Designing a nanobody against PTPN20

The target is human tyrosine-protein phosphatase non-receptor type 20 (PTPN20): IMQEFMALELKNLPGEFNSGNQPSNREKNRYRDILPYDSTRVPLGKSKDYINASYIRIVNCGEEYFYIATQGPLLSTIDDFWQMVLENNSNVIAMITREIEGGIIKCYHYWPISLKKPLELKHFRVFLENYQILQYFIIRMFQVVEKSTGTSHSVKQLQFTKWPDHGTPASADSFIKYIRYARKSHLTGPMVVHCSAGIGRTGVFLCVDVVFCAIVKNCSFNIMDIVAQMREQRSGMVQTKEQYHFCYDIVLEV

The starting nanobody, numbered sequentially along its chain: EVQLVESGGGVVQPGGSLRLSCAASGFTVLEYELYWYRQAAGIERELIASITSGGSTNYADSVKGRFTISRDNSENTMYLQMNSLRAEDTGLYYCVKDYRSYYDERYHLDHWGQGTLVTVSS

Modelled complex:
Amino acid sequence: IMQEFMALELKNLPGEFNSGNQPSNREKNRYRDILPYDSTRVPLGKSKDYINASYIRIVNCGEEYFYIATQGPLLSTIDDFWQMVLENNSNVIAMITREIEGGIIKCYHYWPISLKKPLELKHFRVFLENYQILQYFIIRMFQVVEKSTGTSHSVKQLQFTKWPDHGTPASADSFIKYIRYARKSHLTGPMVVHCSAGIGRTGVFLCVDVVFCAIVKNCSFNIMDIVAQMREQRSGMVQTKEQYHFCYDIVLEV
Amino acid sequence: EVQLVESGGGVVQPGGSLRLSCAASGFTVLEYELYWYRQAAGIERELIASITSGGSTNYADSVKGRFTISRDNSENTMYLQMNSLRAEDTGLYYCVKDYRSYYDERYHLDHWGQGTLVTVSS
Repeated sequence: IMQEFMALELKNLPGEFNSGNQPSNREKNRYRDILPYDSTRVPLGKSKDYINASYIRIVNCGEEYFYIATQGPLLSTIDDFWQMVLENNSNVIAMITREIEGGIIKCYHYWPISLKKPLELKHFRVFLENYQILQYFIIRMFQVVEKSTGTSHSVKQLQFTKWPDHGTPASADSFIKYIRYARKSHLTGPMVVHCSAGIGRTGVFLCVDVVFCAIVKNCSFNIMDIVAQMREQRSGMVQTKEQYHFCYDIVLEV
Repeated sequence: EVQLVESGGGVVQPGGSLRLSCAASGFTVLEYELYWYRQAAGIERELIASITSGGSTNYADSVKGRFTISRDNSENTMYLQMNSLRAEDTGLYYCVKDYRSYYDERYHLDHWGQGTLVTVSS
């Protein structure tokens, strides 16, 4: 496992970060050193505007699994985030962070605060229709209405609340249930997955989701290959050796 | 465009109080670690107070118990409440913003305000 992770860390990957490094886009990044590759970034609208988000396509046994890996939204990027979700027809958002961890804001509260008051965006209105608080994650159902047409879209957000401030969860069971629920909830578009930077916990989620799908189809899988594919499309996916080991730990529990 | 504009400086007697303000534009104060630095004549700039995005604060030993850093999200403004002022508190006070790094936890002093002058004299 450690030798596999070291091999992934040493691999030279081609790619450029010109869009994220433009001065006009610097304030759109939560972290100055976590940027999407130009070739795989998610464009916004006809002008291909910038958001810190990457398309991730993982191929295993002839099956393709499609995700958007992104940072936790900033206050200034909430409109962009919802635009991305809707333009890609995504119905699931997997949020693998609390808003504040260790006294640091990891992700802005980008959804309507209450059932009574919608979130007003430039082109959309987001309603919180209901929510359910479980021991390990929160389920929120949103209805997003496009102002110009009145057309509505249903989006389910799944917030995992039990990732520790440091390291990985001591028990894989809660995260397994979370991932399975997210996959079961998926209907359209790429699954949108984020933590704070959109590389660590997000990478673990994507890796384990692909493995679970492979197991269901009685198909082989290789965790190192899955992580390698992700890293070609968003730099640094599965950030630490502890996270990489946790991917194996989760799979062994199933 | 990122801008930081300090205000509230002035002349005050020893033992007095001042409240400095830092009005921010081009970014959201709650999303960044913010700092107050001061520069006395002939001395290098000194970090005196900081506040993290989550609200945790830290202070230089020379100002602990006398100065309080805070912020107001609705006004996008950071504050420094300075009490029990001393002659050694005289200097130019700067509001400073970090540009966050994921891998390098050391702060990167990205943008500085123009400063506001505090003079403590009888």

All structures and outcomes here are computed predictions, not experimental measurements.

1. Problem: Would Y103K help or hurt the predicted interaction? Solution: Hurt. In CDR3, binder Y103 rests against target D33 and I34, and its backbone hydrogen-bonds to D33. The lysine variant cannot be placed reliably, but a flexible, charged chain plausibly covers I34 less well than a ring. The starting design stays.

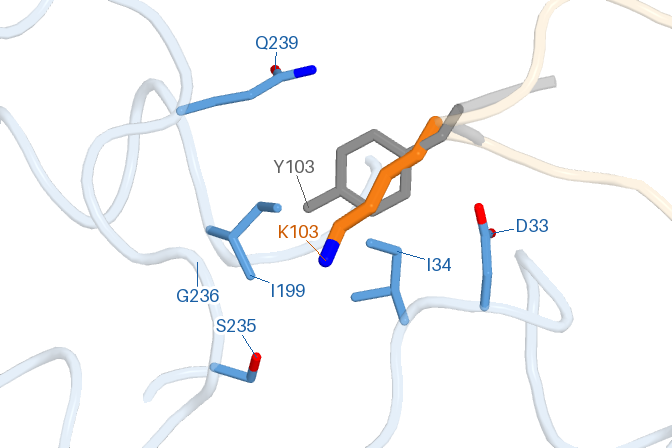
Y103K, with the old side chain gray, the new one orange, and target D33, I34, I199, S235, G236 and Q239 blue. Each close-up shows one of several predicted models, with close polar atoms joined by dashes; the discussion ignores those that don't recur across predictions.

2. Problem: Is the variant with T28Y and S53M predicted to bind worse than the best design so far? Solution: No, it is about equivalent. Binder T28 in CDR1 grazes target L75, while S53 in CDR2 lies against target I105 and hydrogen-bonds to its backbone. The variant's pose is uncertain, so contacts cannot explain the tie. Neither replacement is kept.

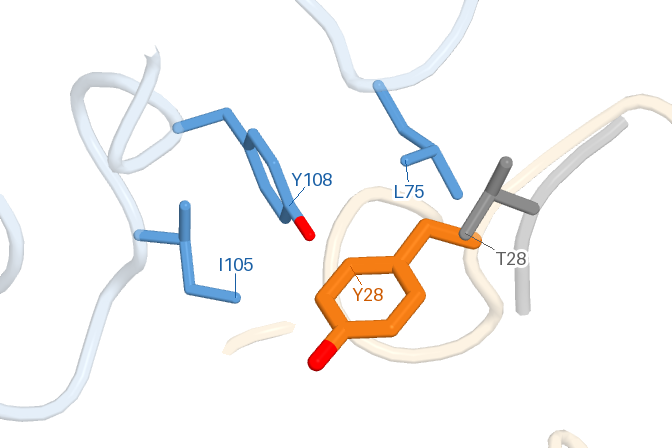
T28Y with target L75, I105 and Y108.

3. Problem: What is the expected affinity change with D98G and E105S? Solution: An increase. Neither CDR3 position holds a steady contact before or after. Elsewhere, binder D110 gains a salt bridge with target R32 and binder E31 meets target L75, although binder K97 nears the like-charged R32 and S53 loses its hydrogen bond. The effect seems indirect, perhaps through loop shape, and cannot be assigned to either replacement. Both are carried forward.

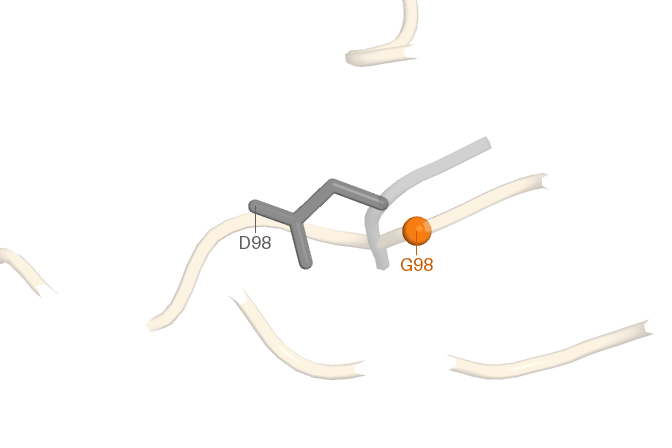
D98G, with no target residue near enough to draw.

4. Problem: Would L30R, S53Y and S105E be expected to raise or lower binding relative to the best design so far? Solution: Lower it slightly, most likely. Binder Y53 hydrogen-bonds to target R30 and leans on I105, where serine made only glancing contact. Binder position 30 still just skims the target, and 105 stays clear. These contacts do not explain the decline, and the replacements are dropped.

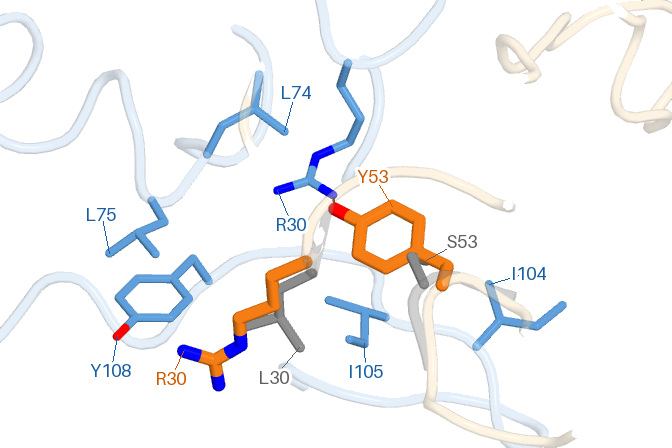
S53Y and L30R with target R30, L74, L75, I104, I105 and Y108.

5. Problem: Is predicted binding worse or better with S53V, G55A, Y99D and Y102I? Solution: Far worse. Beforehand, binder S53 and G55 only brush the target, and Y99 lies against target R32. Binder Y102 nestles among target Y31, I34, A197, I199 and Q239, hydrogen-bonding to the last. Isoleucine lacks both its ring and its hydroxyl, a plausible cost, but the variant has no dependable pose and no replacement is isolated. None is kept.

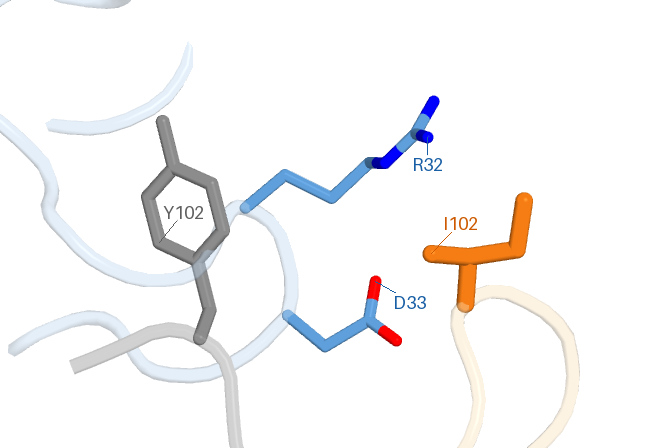
Y102I, with the old binder laid onto the new pose, and target R32 and D33.

6. Problem: Might E31T, Y99S, R100E and Y102I make this a weaker binder in the predictions? Solution: Yes, much weaker. Binder E31 had touched target L74 and L75 and hydrogen-bonded to L75 and S76. Binder R100 had rested on target Y31 and paired backbones with R32. The rings of binder Y99 and Y102 also go, and no reliable pose emerges. Several anchors probably suffer together, and the variant is discarded.

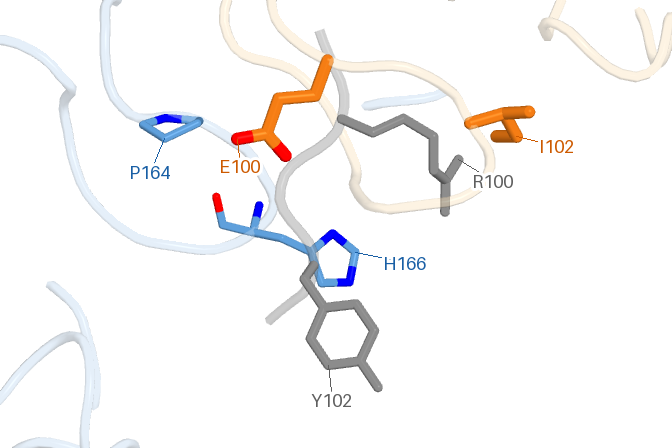
Y102I and R100E, with the old binder laid onto the new pose, and target P164 and H166.

7. Problem: Would T28I, L30R and S105E help or hurt the modelled interaction? Solution: Hurt, slightly. Binder I28 settles against target L75 and S76, and binder R30 against target Y108, where their predecessors hardly reached. Binder position 105 remains out of contact. Closer packing does not account for a loss, though trial 4 shares both L30R and S105E. Nothing is carried forward.

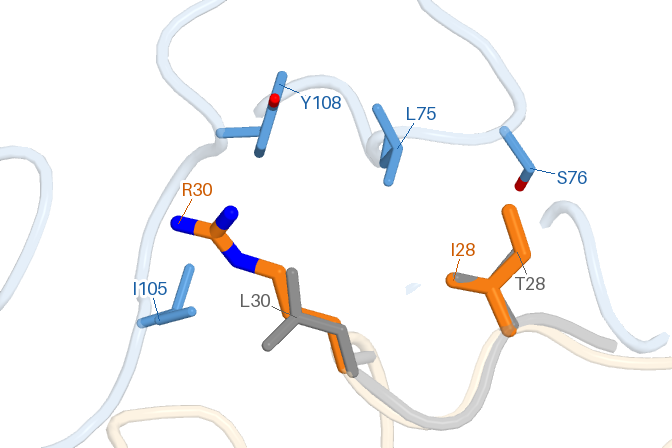
L30R and T28I with target L75, S76, I105 and Y108.

8. Problem: Is the variant with S53D, G54S, S105E, Y107W and H108E predicted to bind worse than the best design so far? Solution: No, it is far better. Binder D53 and S54 turn passing contacts into packing against target I105, and S54 hydrogen-bonds to the backbone of target G103. Binder E108, unlike the histidine, forms a salt bridge with target R32, while binder D110 loses its own. Binder E105 and W107 make no lasting contact, but K97 and Y99 now reach target E27 and R26, respectively. A snugger CDR2 may contribute, though no replacement is tested alone. All are kept.

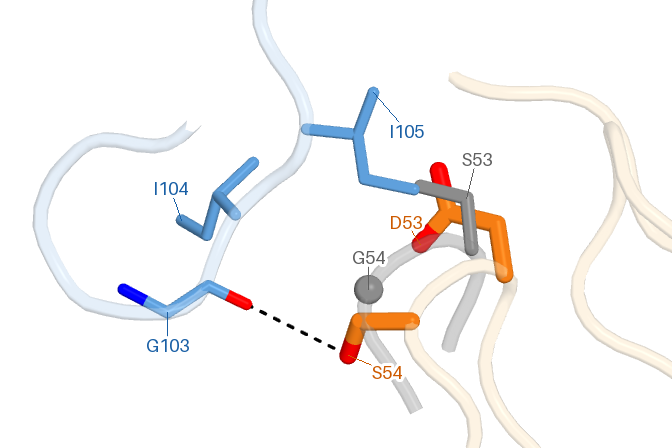
G54S and S53D with target G103, I104 and I105.

9. Problem: What affinity change is expected from L30I, Y99W and S101Y? Solution: None to speak of. Binder I30 sits more firmly on target L75. Binder W99 still covers target R26 and R32 but loses tyrosine's hydrogen bonds to the R26 and N29 backbones. Binder Y101 hydrogen-bonds to target R32 instead of D33, and the salt bridges of binder E108 and D110 disappear. Gains and losses may cancel, and the replacements are set aside.

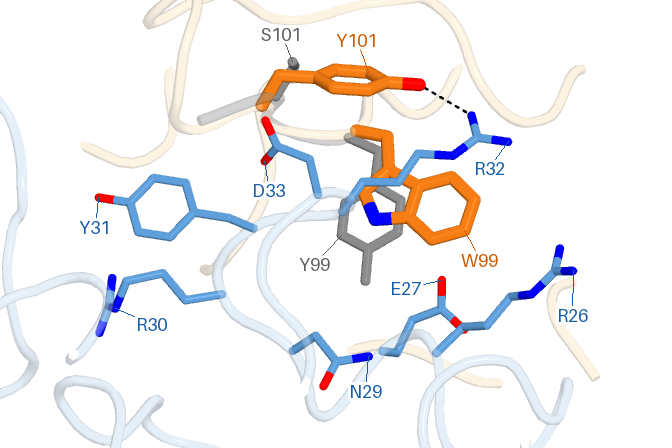
Y99W and S101Y with target R26, E27, N29, R30, Y31, R32 and D33.

10. Problem: Would S54T, S101T, R106K and E108H be expected to raise or lower binding? Solution: Raise it, most likely. Binder T54 and T101 lie against target I105 and D33, respectively, without the serines' hydrogen bonds. Binder K106 and H108 have no steady partner, and D110 takes back the salt bridge to target R32. Binder Y103 gains target I199, while Y99 releases target R26 and N29. Branched threonines may improve the fit or steady the loops, though their share is not isolated. All are carried forward.

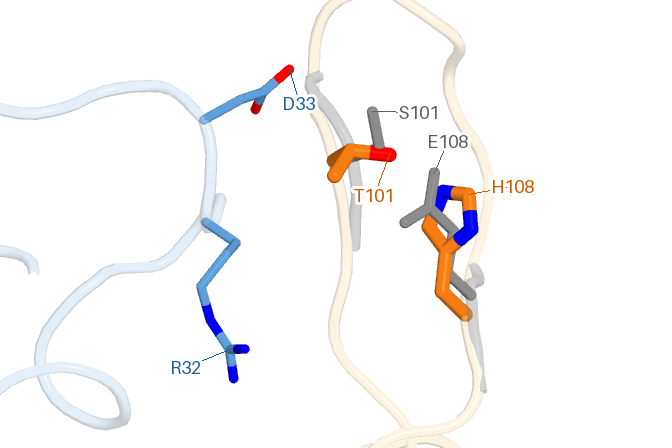
S101T and E108H with target R32 and D33.

11. Problem: Is computed binding worse or better with F27T, Y99D and T101F? Solution: Far worse. Binder T27 keeps phenylalanine's contact with target E27 and adds a hydrogen bond. Binder D99 gains salt bridges with target R26 and R32, and F101 touches target R32 as well as D33. Binder E31, however, loses its hold on target L75. The contacts do not readily explain so large a drop; perhaps new polar pairs, which must shed water to form, cannot make up for the lost rings. The variant is dropped.

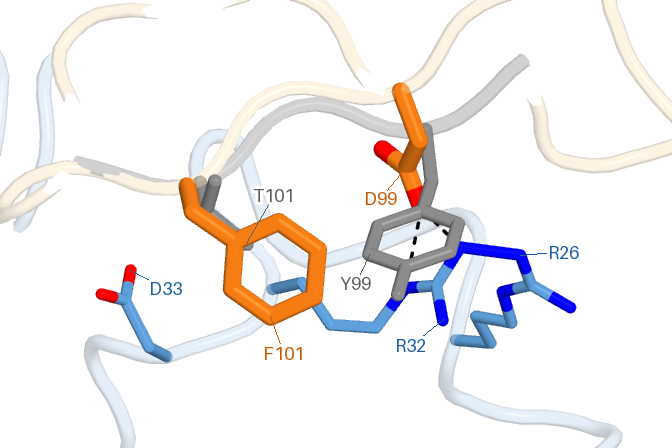
T101F and Y99D with target R26, R32 and D33.

12. Problem: Might E33H make this a weaker binder, as predicted? Solution: Not weaker, just about equivalent. Neither glutamate nor histidine at this CDR1 position steadily engages the target, which probably explains the indifference. Binder E33 stays.

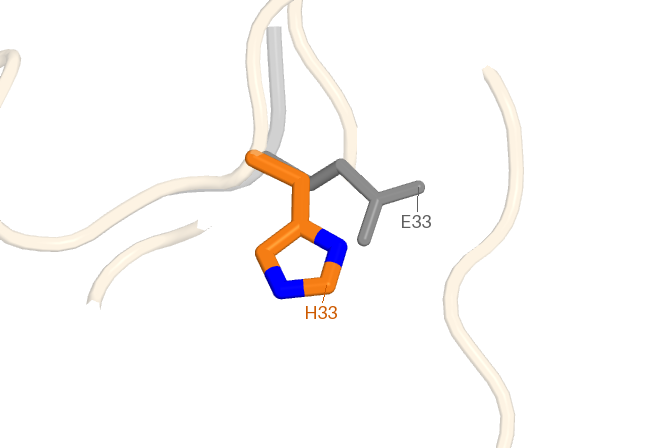
E33H, with no target residue near enough to draw.

13. Problem: Would T28I, L30R and T54S help or hurt the predicted interaction? Solution: Neither, really. Binder I28 again fits against target L75 and S76, and binder R30 gains a hydrogen bond to target Y108. Binder S54 trades packing against target I105 for a hydrogen bond to the G103 backbone. Meanwhile, binder E31 and Y32 lose hydrogen bonds to target S76 and E27, respectively, possibly offsetting the gains. None is kept.

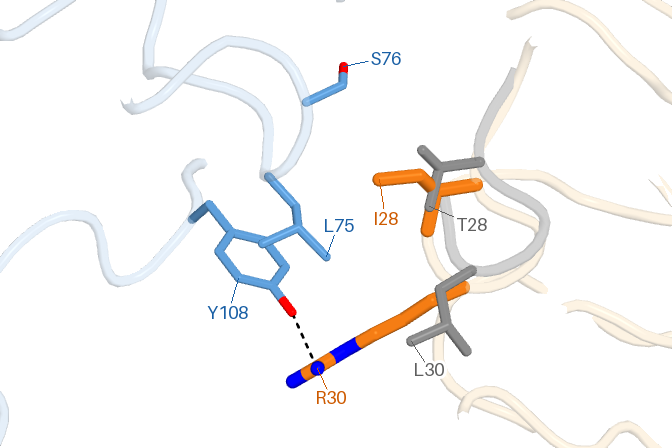
T28I and L30R with target L75, S76 and Y108.

14. Problem: Is the variant with E33H and H111V predicted to bind worse than the best design so far? Solution: No, it is about equivalent. Both binder positions lack a stable target contact before and after, so their chemistry probably matters little here. Neither replacement is adopted.

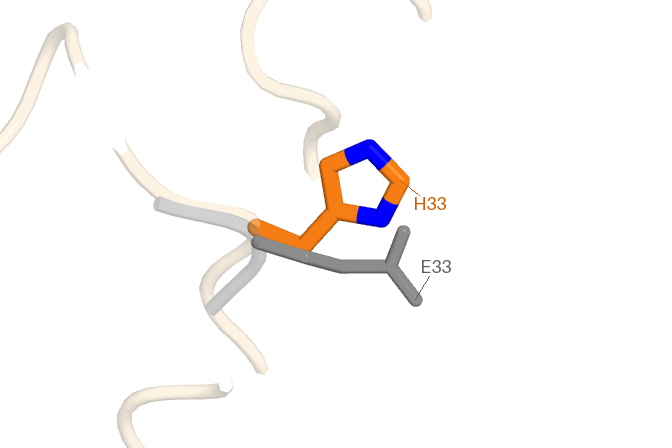
E33H, with no target residue within drawing range.

The best design overall comes from trial 10 and is predicted to bind far better than the start: EVQLVESGGGVVQPGGSLRLSCAASGFTVLEYELYWYRQAAGIERELIASITDTGSTNYADSVKGRFTISRDNSENTMYLQMNSLRAEDTGLYYCVKGYRTYYDEKWHLDHWGQGTLVTVSS

It carries S53D, G54T, D98G, S101T, R106K and Y107W, and its interface is modelled with confidence.

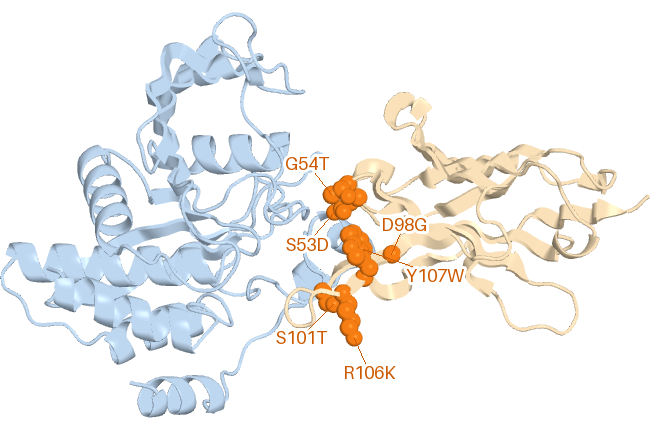
The final complex, with the target pale blue, the binder pale orange and side chains that differ from the start as orange spheres.

Against this target, the predictions favor an aromatic CDR3 lying along target Y31 to I34. Binder Y102 reaches target A197, I199 and Q239, Y103 covers target I34 and I199, and Y99 rests on target R32. Binder R100 pairs backbones with that arginine, and an acidic side chain, finally D110, supplies its countercharge. Compact side chains accompany the gains: binder T101 against target D33, and binder D53 and T54 against target I105. Binder E31 holds target L74 to S76, while binder F27, Y32 and K97 gather around target E27. Glycine at binder position 98 may help indirectly.

The predictions disfavor lysine at binder position 103, and combinations that put aspartate or serine at 99 or isoleucine at 102. Tryptophan at 99 appears tolerated. Variants with added contacts at binder positions 28 and 30 bring no net gain, and extra hydrogen bonds or salt bridges do not by themselves mean better predicted binding.